Varying a minibinder against a ribonuclease P protein

A phenylalanine on a helix of the Ammonifex ribonuclease P protein component marked the site studied here, with a lysine beside it and an exposed strand just beyond. A script made substitutions in an 80-residue helical binder, and each round compared a variant with the incumbent, the best design up to then. All structures and effects on binding came from prediction, so they were presumably reasonable guesses rather than measurements.

Target sequence: MGCGSRRISSSGLGRREFEAVFKKGRSSTSGGVVVYILPNHLPVFRLGFAVSRKVGNAVRRNRVRRLLREVCRLNQAWFQPGYDYVLLGMASTGKAEYAALEQAARRALRGPKVKE

Starting binder: EEEDEKMEREFLRFQNILVRLQGIVFDDEASKKTKKKAKKLLRKLKKEAKKFFKKFGADDDEDPALMAFFYSIDYLISLQ

Predicted structure:
Amino acid sequence: MGCGSRRISSSGLGRREFEAVFKKGRSSTSGGVVVYILPNHLPVFRLGFAVSRKVGNAVRRNRVRRLLREVCRLNQAWFQPGYDYVLLGMASTGKAEYAALEQAARRALRGPKVKE
Amino acid sequence: EEEDEKMEREFLRFQNILVRLQGIVFDDEASKKTKKKAKKLLRKLKKEAKKFFKKFGADDDEDPALMAFFYSIDYLISLQ
Repeated sequence: MGCGSRRISSSGLGRREFEAVFKKGRSSTSGGVVVYILPNHLPVFRLGFAVSRKVGNAVRRNRVRRLLREVCRLNQAWFQPGYDYVLLGMASTGKAEYAALEQAARRALRGPKVKE
Repeated sequence: EEEDEKMEREFLRFQNILVRLQGIVFDDEASKKTKKKAKKLLRKLKKEAKKFFKKFGADDDEDPALMAFFYSIDYLISLQ
């Protein structure tokens, strides 16, 4: 019943939260991945995933989205409670494999300095 | 060079400029004059970016990267 049973898309962020992070968040980029970070004032972190249409068709975009989600699932220590994050894959991520996306995401997350 | 590579390279250039101007607008230590100057540069950046993406046929697409970029600029200009 509690918060864990609420219907949220595969990203953990709803449309309103996605737009707020894109709009108000600080951004950084590396290796074709852009990361947006916004304080959420909650005791948890939340993740969202987006892929540029320039990556390719829907099948290609869904693959990149799934890989980015898996990268973050396996590296939860990268993220701090109290923040919403959106990871955006650019055209160059369309041919990337897991390891390349992991490295790009890690580097992009290191760039933003978020006040604690 | 491929047009996709050029488009991504130029988008990232615009994105880096946006990051710097965003930092100024959000800086509590920055003067009102300095923030107003940053917003003027954001309007210029917006025009330049729209012209570039229209040239490459990207201005009508519902692309999250372009949406995020312009959402951020419009928000920053509207502050105060």

At the start, the binder's first helix ran along the target strand around S27 and reached target M90 and S92. Its third helix lay against target F22 and K23, and the preceding loop met target S52 to K54. Substitutions below always refer to the binder, and the incumbent carried over unless a variant is said to have replaced it.

What Q22V+S72E produced in the first round was far weaker predicted binding. Binder Q22, on the first helix, had hydrogen-bonded to the backbone of target G25, which a valine side chain cannot do. Binder S72, on the third helix, had only grazed target F22 and K23. The variant could not be placed reliably on the target, so neither substitution could be singled out.

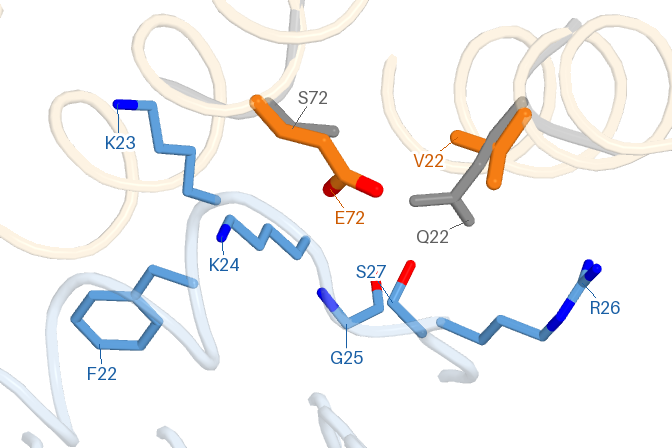
Q22V+S72E laid onto the earlier pose near target F22 to S27, with old side chains gray, new ones orange and target residues blue. In every panel, a dashed line is a polar contact in that particular model; a bond that most other predictions lack is treated as absent in the text.

The A65G+A68P variant showed much poorer predicted binding and had no dependable pose. These third-helix alanines had rested on the target, A65 on M90 and A68 on F22 and Y36. Glycine removes a methyl group and proline disrupts helical hydrogen bonding, so both the packing and the helix may have suffered.

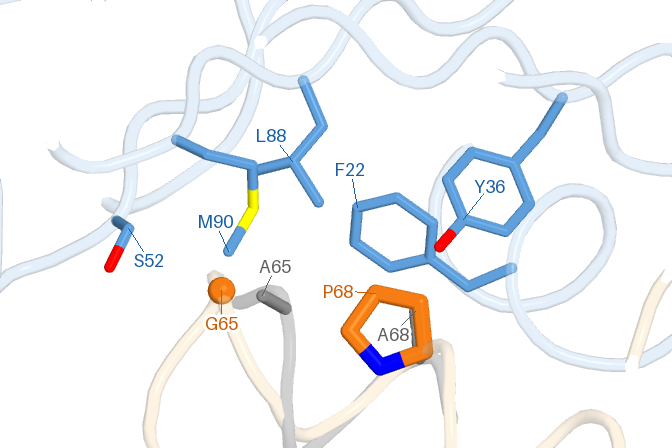
A65G+A68P with target F22, Y36 and M90.

With D63Q+Y75D, predicted affinity fell sharply. Binder D63, in the loop, had hydrogen-bonded to target S52 and the R53 backbone, while binder Y75 had lain against target K23 and K24. The placement became uncertain. Glutamine might have overreached the loop, and aspartate, despite its complementary charge, lacked a ring to cover the lysine chains.

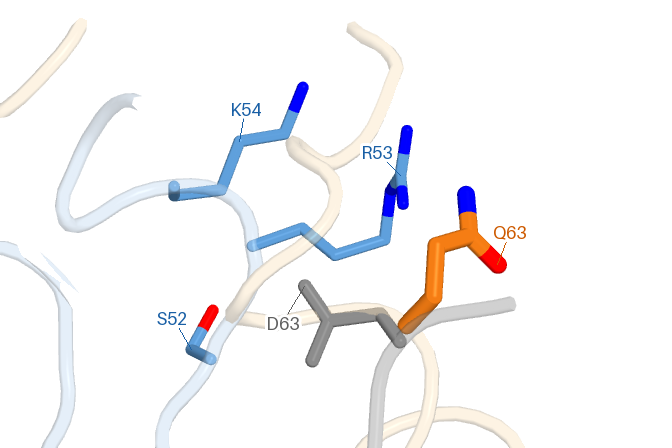
D63Q laid onto the earlier pose beside target S52, R53 and K54.

Carrying Q22E+A68L, the binder formed a modelled interaction far weaker than the incumbent's, with no credible arrangement. Glutamate kept the shape of binder Q22 but lost the amide that can donate a hydrogen bond to the target backbone. Leucine may also have been too bulky where alanine had met target F22 and Y36.

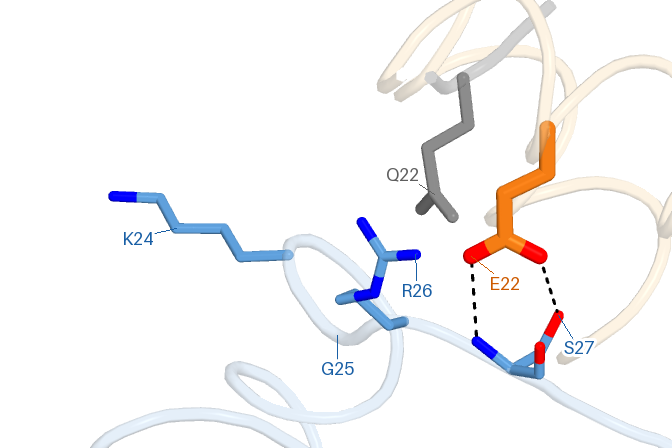
Q22E beside target G25, R26 and S27.

Introducing A68Q+Y71F greatly lowered predicted affinity and left the pose unresolved. Binder Y71, on the third helix, had leaned on target E19 and K23, and phenylalanine removed only its hydroxyl. Glutamine at binder position 68 was the larger chemical change, putting a long polar group against aromatic rings, but the pairing hid their separate effects.

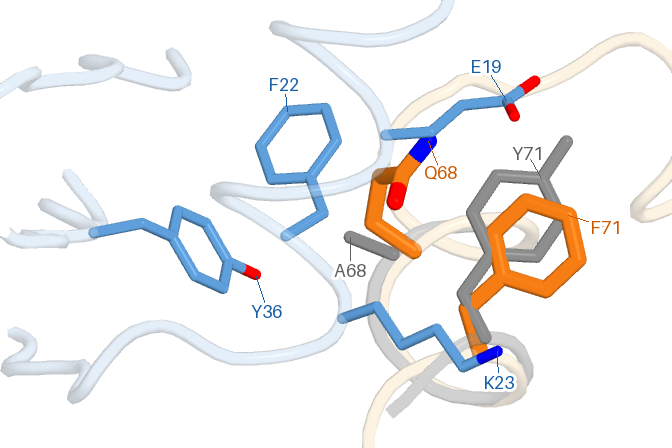
A68Q+Y71F with target E19, F22, K23 and Y36.

What E62K+A68V produced was much weaker computed binding, again without a trustworthy pose. Binder E62, in the loop, had merely brushed target R53. Valine is branched close to the backbone and suits helices less well than alanine, so it plausibly fitted poorly against target F22 and Y36.

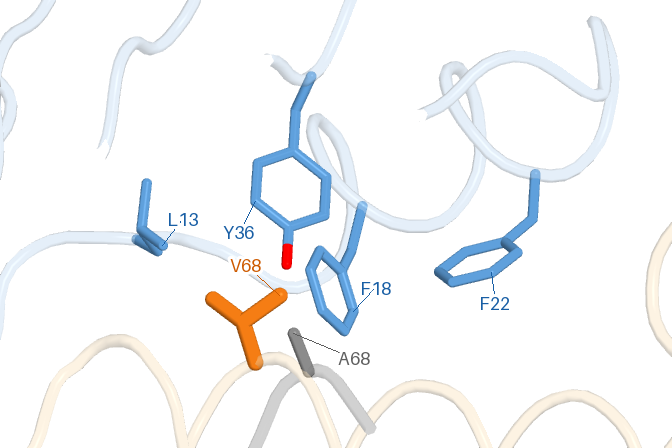
A68V near target F22 and Y36.

The E62K+L66F variant showed better predicted binding and became the incumbent. Binder K62 brushed target R53 just as the glutamate had, and position 66, on the third helix, had no lasting target contact before or after. Binder E8 gained packing on target M90, but the contacts did not really explain the improvement. Since E62K was tolerated here, A68V became the likelier cause of the previous loss.

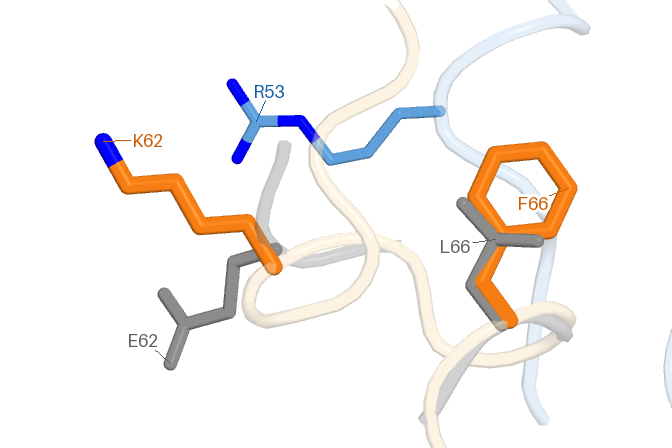
E62K+L66F with target R53.

With Q22E+Y71Q, predicted affinity dropped steeply, and no convincing complex emerged. In the new incumbent, binder Q22 had hydrogen-bonded to the backbones of target G25 and S27 and rested against R26. Glutamate could not act as a donor there, while glutamine at binder position 71 gave up the ring that had covered target E19 and K23.

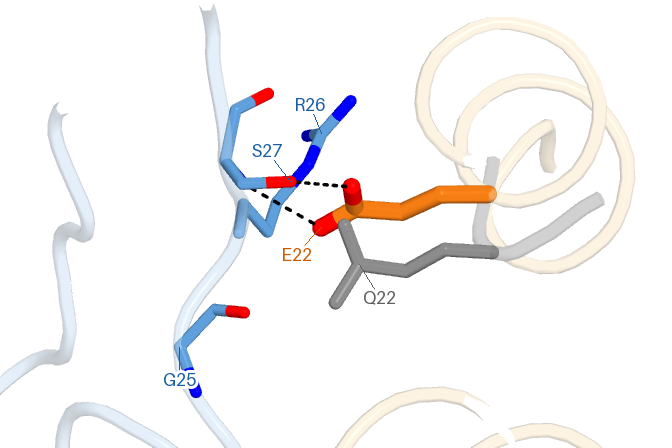
Q22E with target G25, R26 and S27.

Carrying V19R+Q22S, the binder made a far weaker predicted interaction than the incumbent. Here the new contacts could be read. Binder R19, on the first helix, still lay against target S27 as valine had, but S22 no longer held on to the target. This suggested that position 22 needed glutamine's reach as well as its ability to donate, although the arginine may have contributed to the loss.

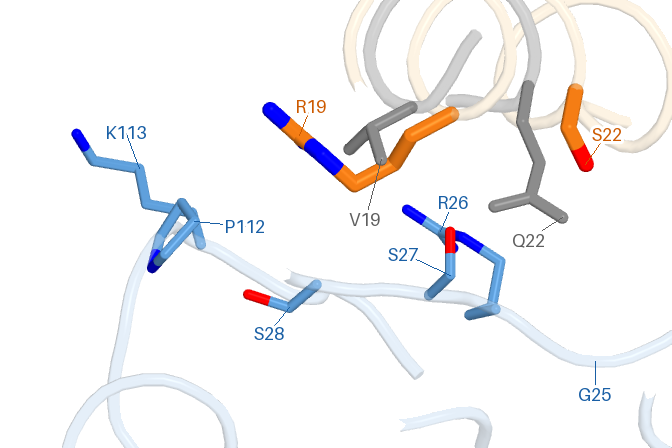
V19R+Q22S along target G25 to S28.

Introducing D28K+D63Y lowered computed affinity drastically and made the placement unreliable. Binder D28, in a loop, had no persistent target contact. Suspicion therefore fell on the tyrosine, which put a large ring where a compact carboxylate had engaged target S52 and the R53 backbone. The added positive charge might also have been unwelcome near this basic target.

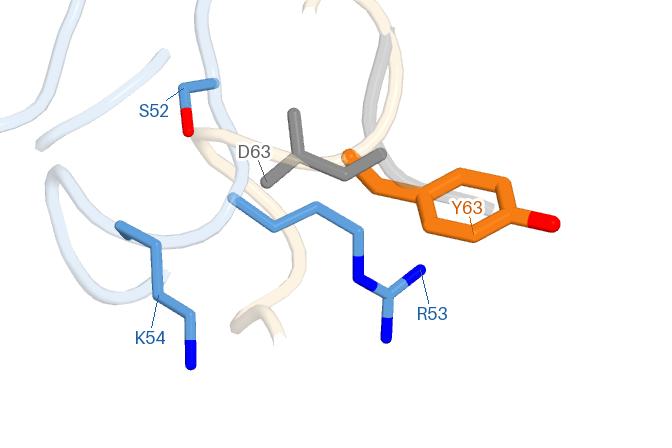
D63Y laid onto the earlier pose near target S52, R53 and K54.

What F26Y+S72E produced was far weaker predicted binding, with the pose in doubt. Binder F26, on the first helix, had lain against target R26, something tyrosine could in principle also do. S72E had now appeared in two heavy losses, hinting that a longer, charged side chain fitted badly near target F22, though it was never tried alone.

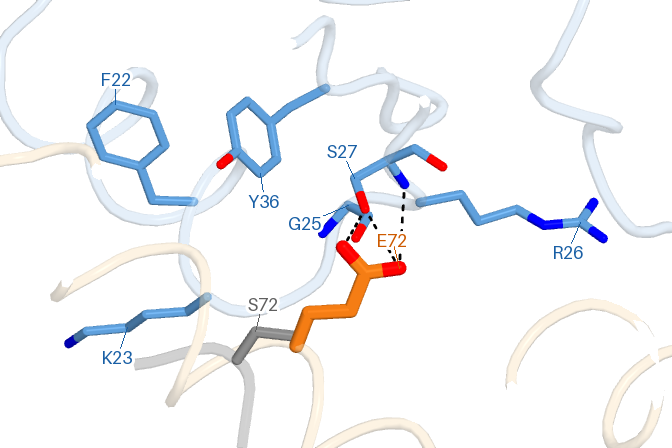
S72E near target F22, K23 and Y36.

The E8Q+D63Q variant showed much poorer modelled binding and no settled pose. Binder E8, on the first helix, had packed against target M90 and S92 and hydrogen-bonded to the S92 side chain and the A91 and S92 backbones. Both substitutions exchanged a carboxylate for a neutral amide, which would be expected to accept hydrogen bonds less strongly from the target's loop backbones and hydroxyls.

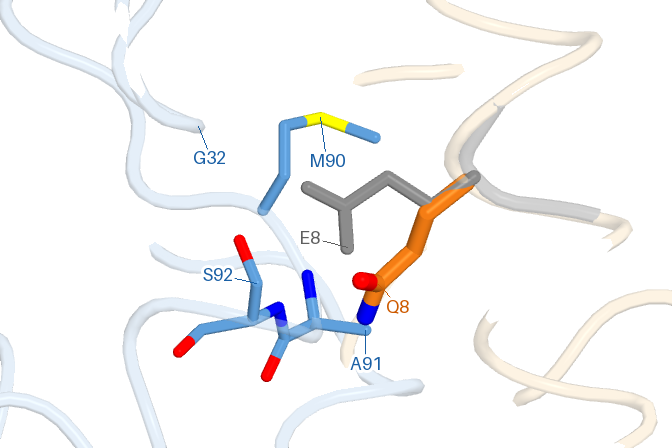
E8Q laid onto the earlier pose beside target M90, A91 and S92.

With V19S+P64I, predicted affinity rose, and the variant became the incumbent. Where valine had simply touched target S27, binder S19 hydrogen-bonded to its backbone and side chain. At the start of the third helix, proline had only skimmed the target, whereas I64 settled onto target F22 and A50. Binder D63 lost its packing on target S52. Either the new polar pairing or the better hydrophobic fit could have driven the gain.

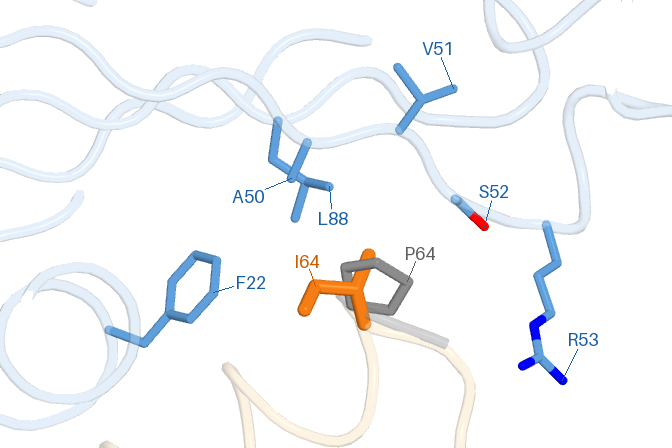
P64I with target F22, A50 and L88.

Carrying K62E+I64P, the binder formed a weaker predicted interaction than the incumbent. Binder E62 gained a salt bridge to target R53, and P64 touched target A50, S52 and L88 but gave up F22. Binder D63 regained its packing, while Q15 slipped off target T29 and S19 lost a hydrogen bond to target S27. The salt bridge apparently did not compensate for these losses.

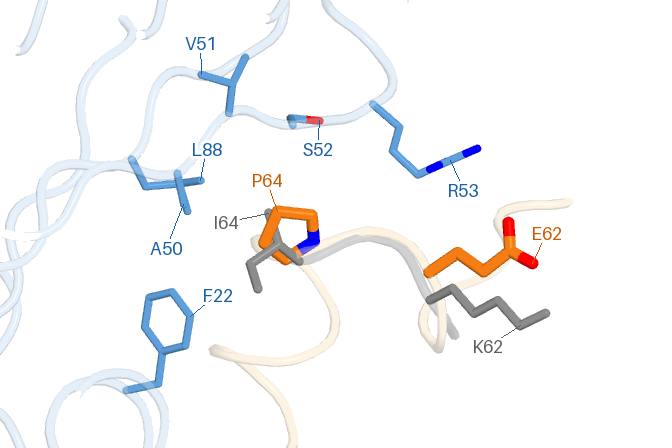
K62E+I64P with target F22, A50, S52, R53 and L88.

Introducing E1D+S19V lowered predicted affinity. Binder position 1 stayed clear of the target with either acid. Valine at binder position 19 traded the hydrogen bonds to target S27 for simple packing, although binder D63 again packed on target S52. Because E1D was conservative and outside the interface, this was reasonable evidence that the serine hydroxyl mattered.

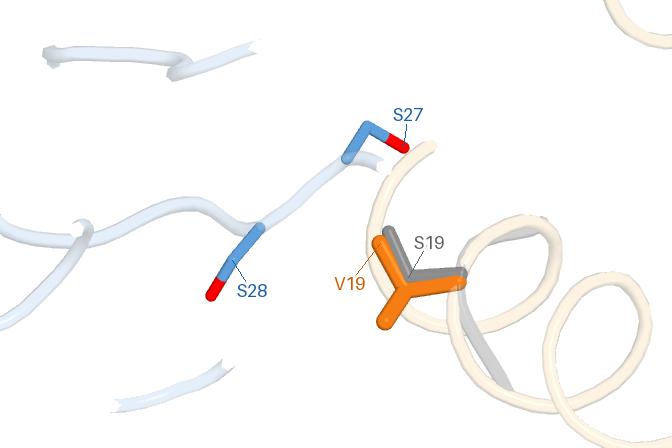
S19V beside target S27 and S28.

What D60N+D63S produced was far weaker computed binding, with no reliable placement. Binder D60, in the loop, had formed a salt bridge with target R53, and D63 had hydrogen-bonded to target S52 and the R53 backbone. Both charges were removed together. Glutamine, tyrosine and serine at binder position 63 had all accompanied large losses, suggesting a need for the carboxylate rather than just a particular size.

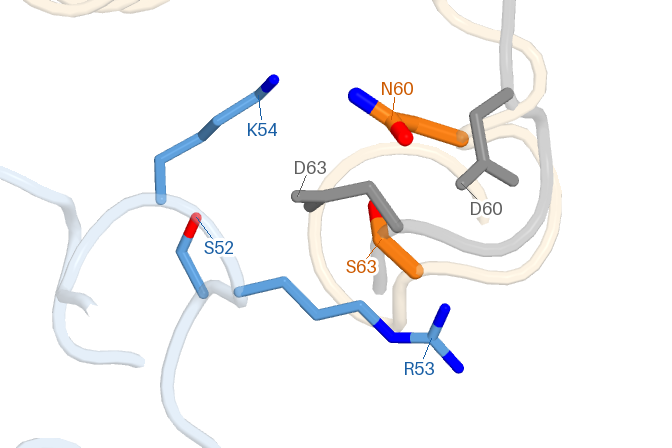
D60N+D63S with target S52, R53 and K54.

The N16R+D60E variant showed better predicted binding and took over as incumbent. On the first helix, binder N16 had hardly reached target T29, whereas the longer arginine lay against it. Binder E60 lost the salt bridge to target R53, and D63 recovered its packing on target S52. The added packing was a plausible source of the gain, and that salt bridge appeared dispensable.

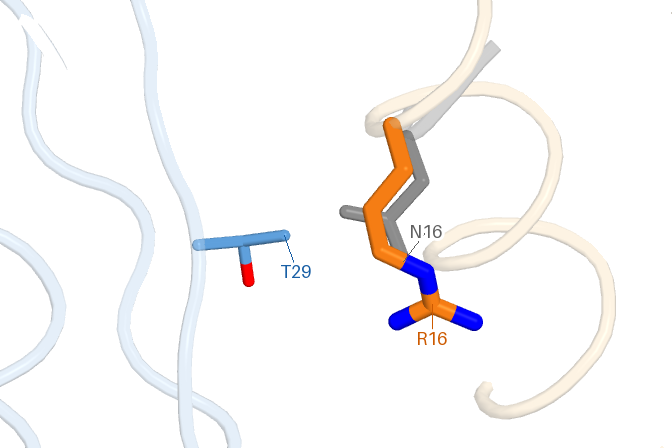
N16R beside target T29.

With E8A+Y71I, predicted affinity fell a long way. Binder A8 only grazed target A91, having lost the glutamate's hydrogen bonds to target A91 and S92. Binder I71 kept target K23 but no longer reached E19. Binder Q15 also lost its hydrogen bond to target S27, and A68 came off target Y36, suggesting that both helices had loosened.

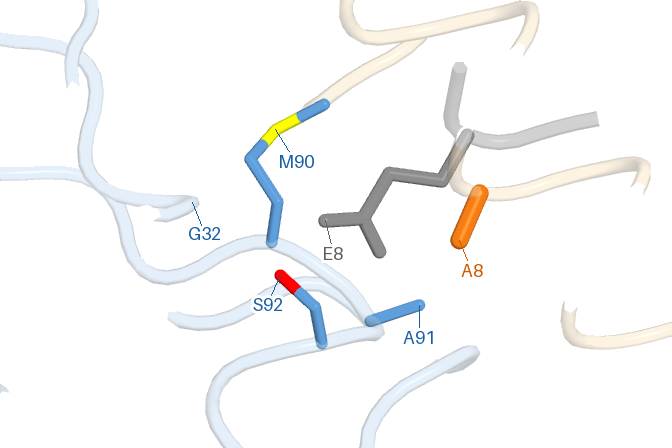
E8A near target M90, A91 and S92.

Carrying K62P+I77L, the binder formed a predicted interaction that roughly matched the incumbent's, and the variant was not kept. Where lysine had brushed target R53, binder P62 hydrogen-bonded to it through its backbone. Binder D61 gained a salt bridge to the same arginine, but I64 lost contact with target A50, so the changes may have offset each other. Binder position 77, on the third helix, stayed away from the target.

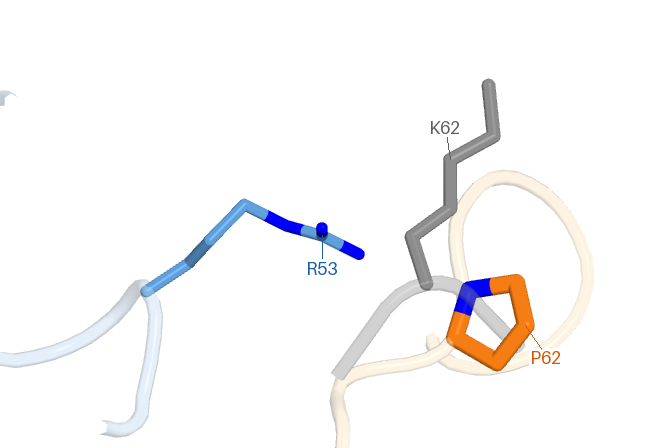
K62P beside target R53.

The best design overall came from the N16R+D60E round and carried N16R+V19S+D60E+E62K+P64I+L66F. Its predicted binding was far better than that of the start, and its interface was modelled with confidence.

Final binder: EEEDEKMEREFLRFQRILSRLQGIVFDDEASKKTKKKAKKLLRKLKKEAKKFFKKFGADEDKDIAFMAFFYSIDYLISLQ

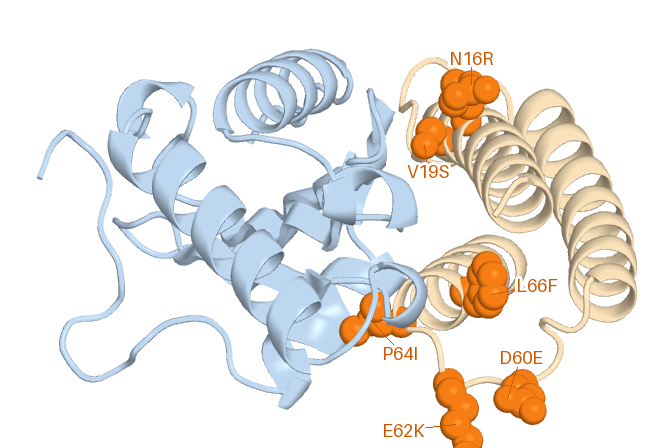
The whole final complex, with the target pale blue, the binder pale orange and side chains that differ from the start as orange spheres.

The predictions favored polar side chains along the target's exposed strand: binder Q22 reaching the G25 and S27 backbones, with S19 and Q15 hydrogen-bonding to S27. Binder L12 and R16 covered target T29, and F26 rested on target R26. They also favored carboxylates at binder E8, facing target A91 and S92, and binder D63, facing target S52 and R53.

Around target F22, the preferred surface was hydrophobic and closely fitted, with binder I64, M67 and a small A68. Binder F11 and A65 covered target M90, while Y71 and Y75 lay over the target helix around K23. The predictions argued against replacing binder E8, Q22, D63 or Y71, putting anything larger or helix-breaking at position 68, or placing glutamate at position 72. Extra salt bridges to target R53 brought no evident reward. Since substitutions always came in pairs, each of these preferences remained an inference.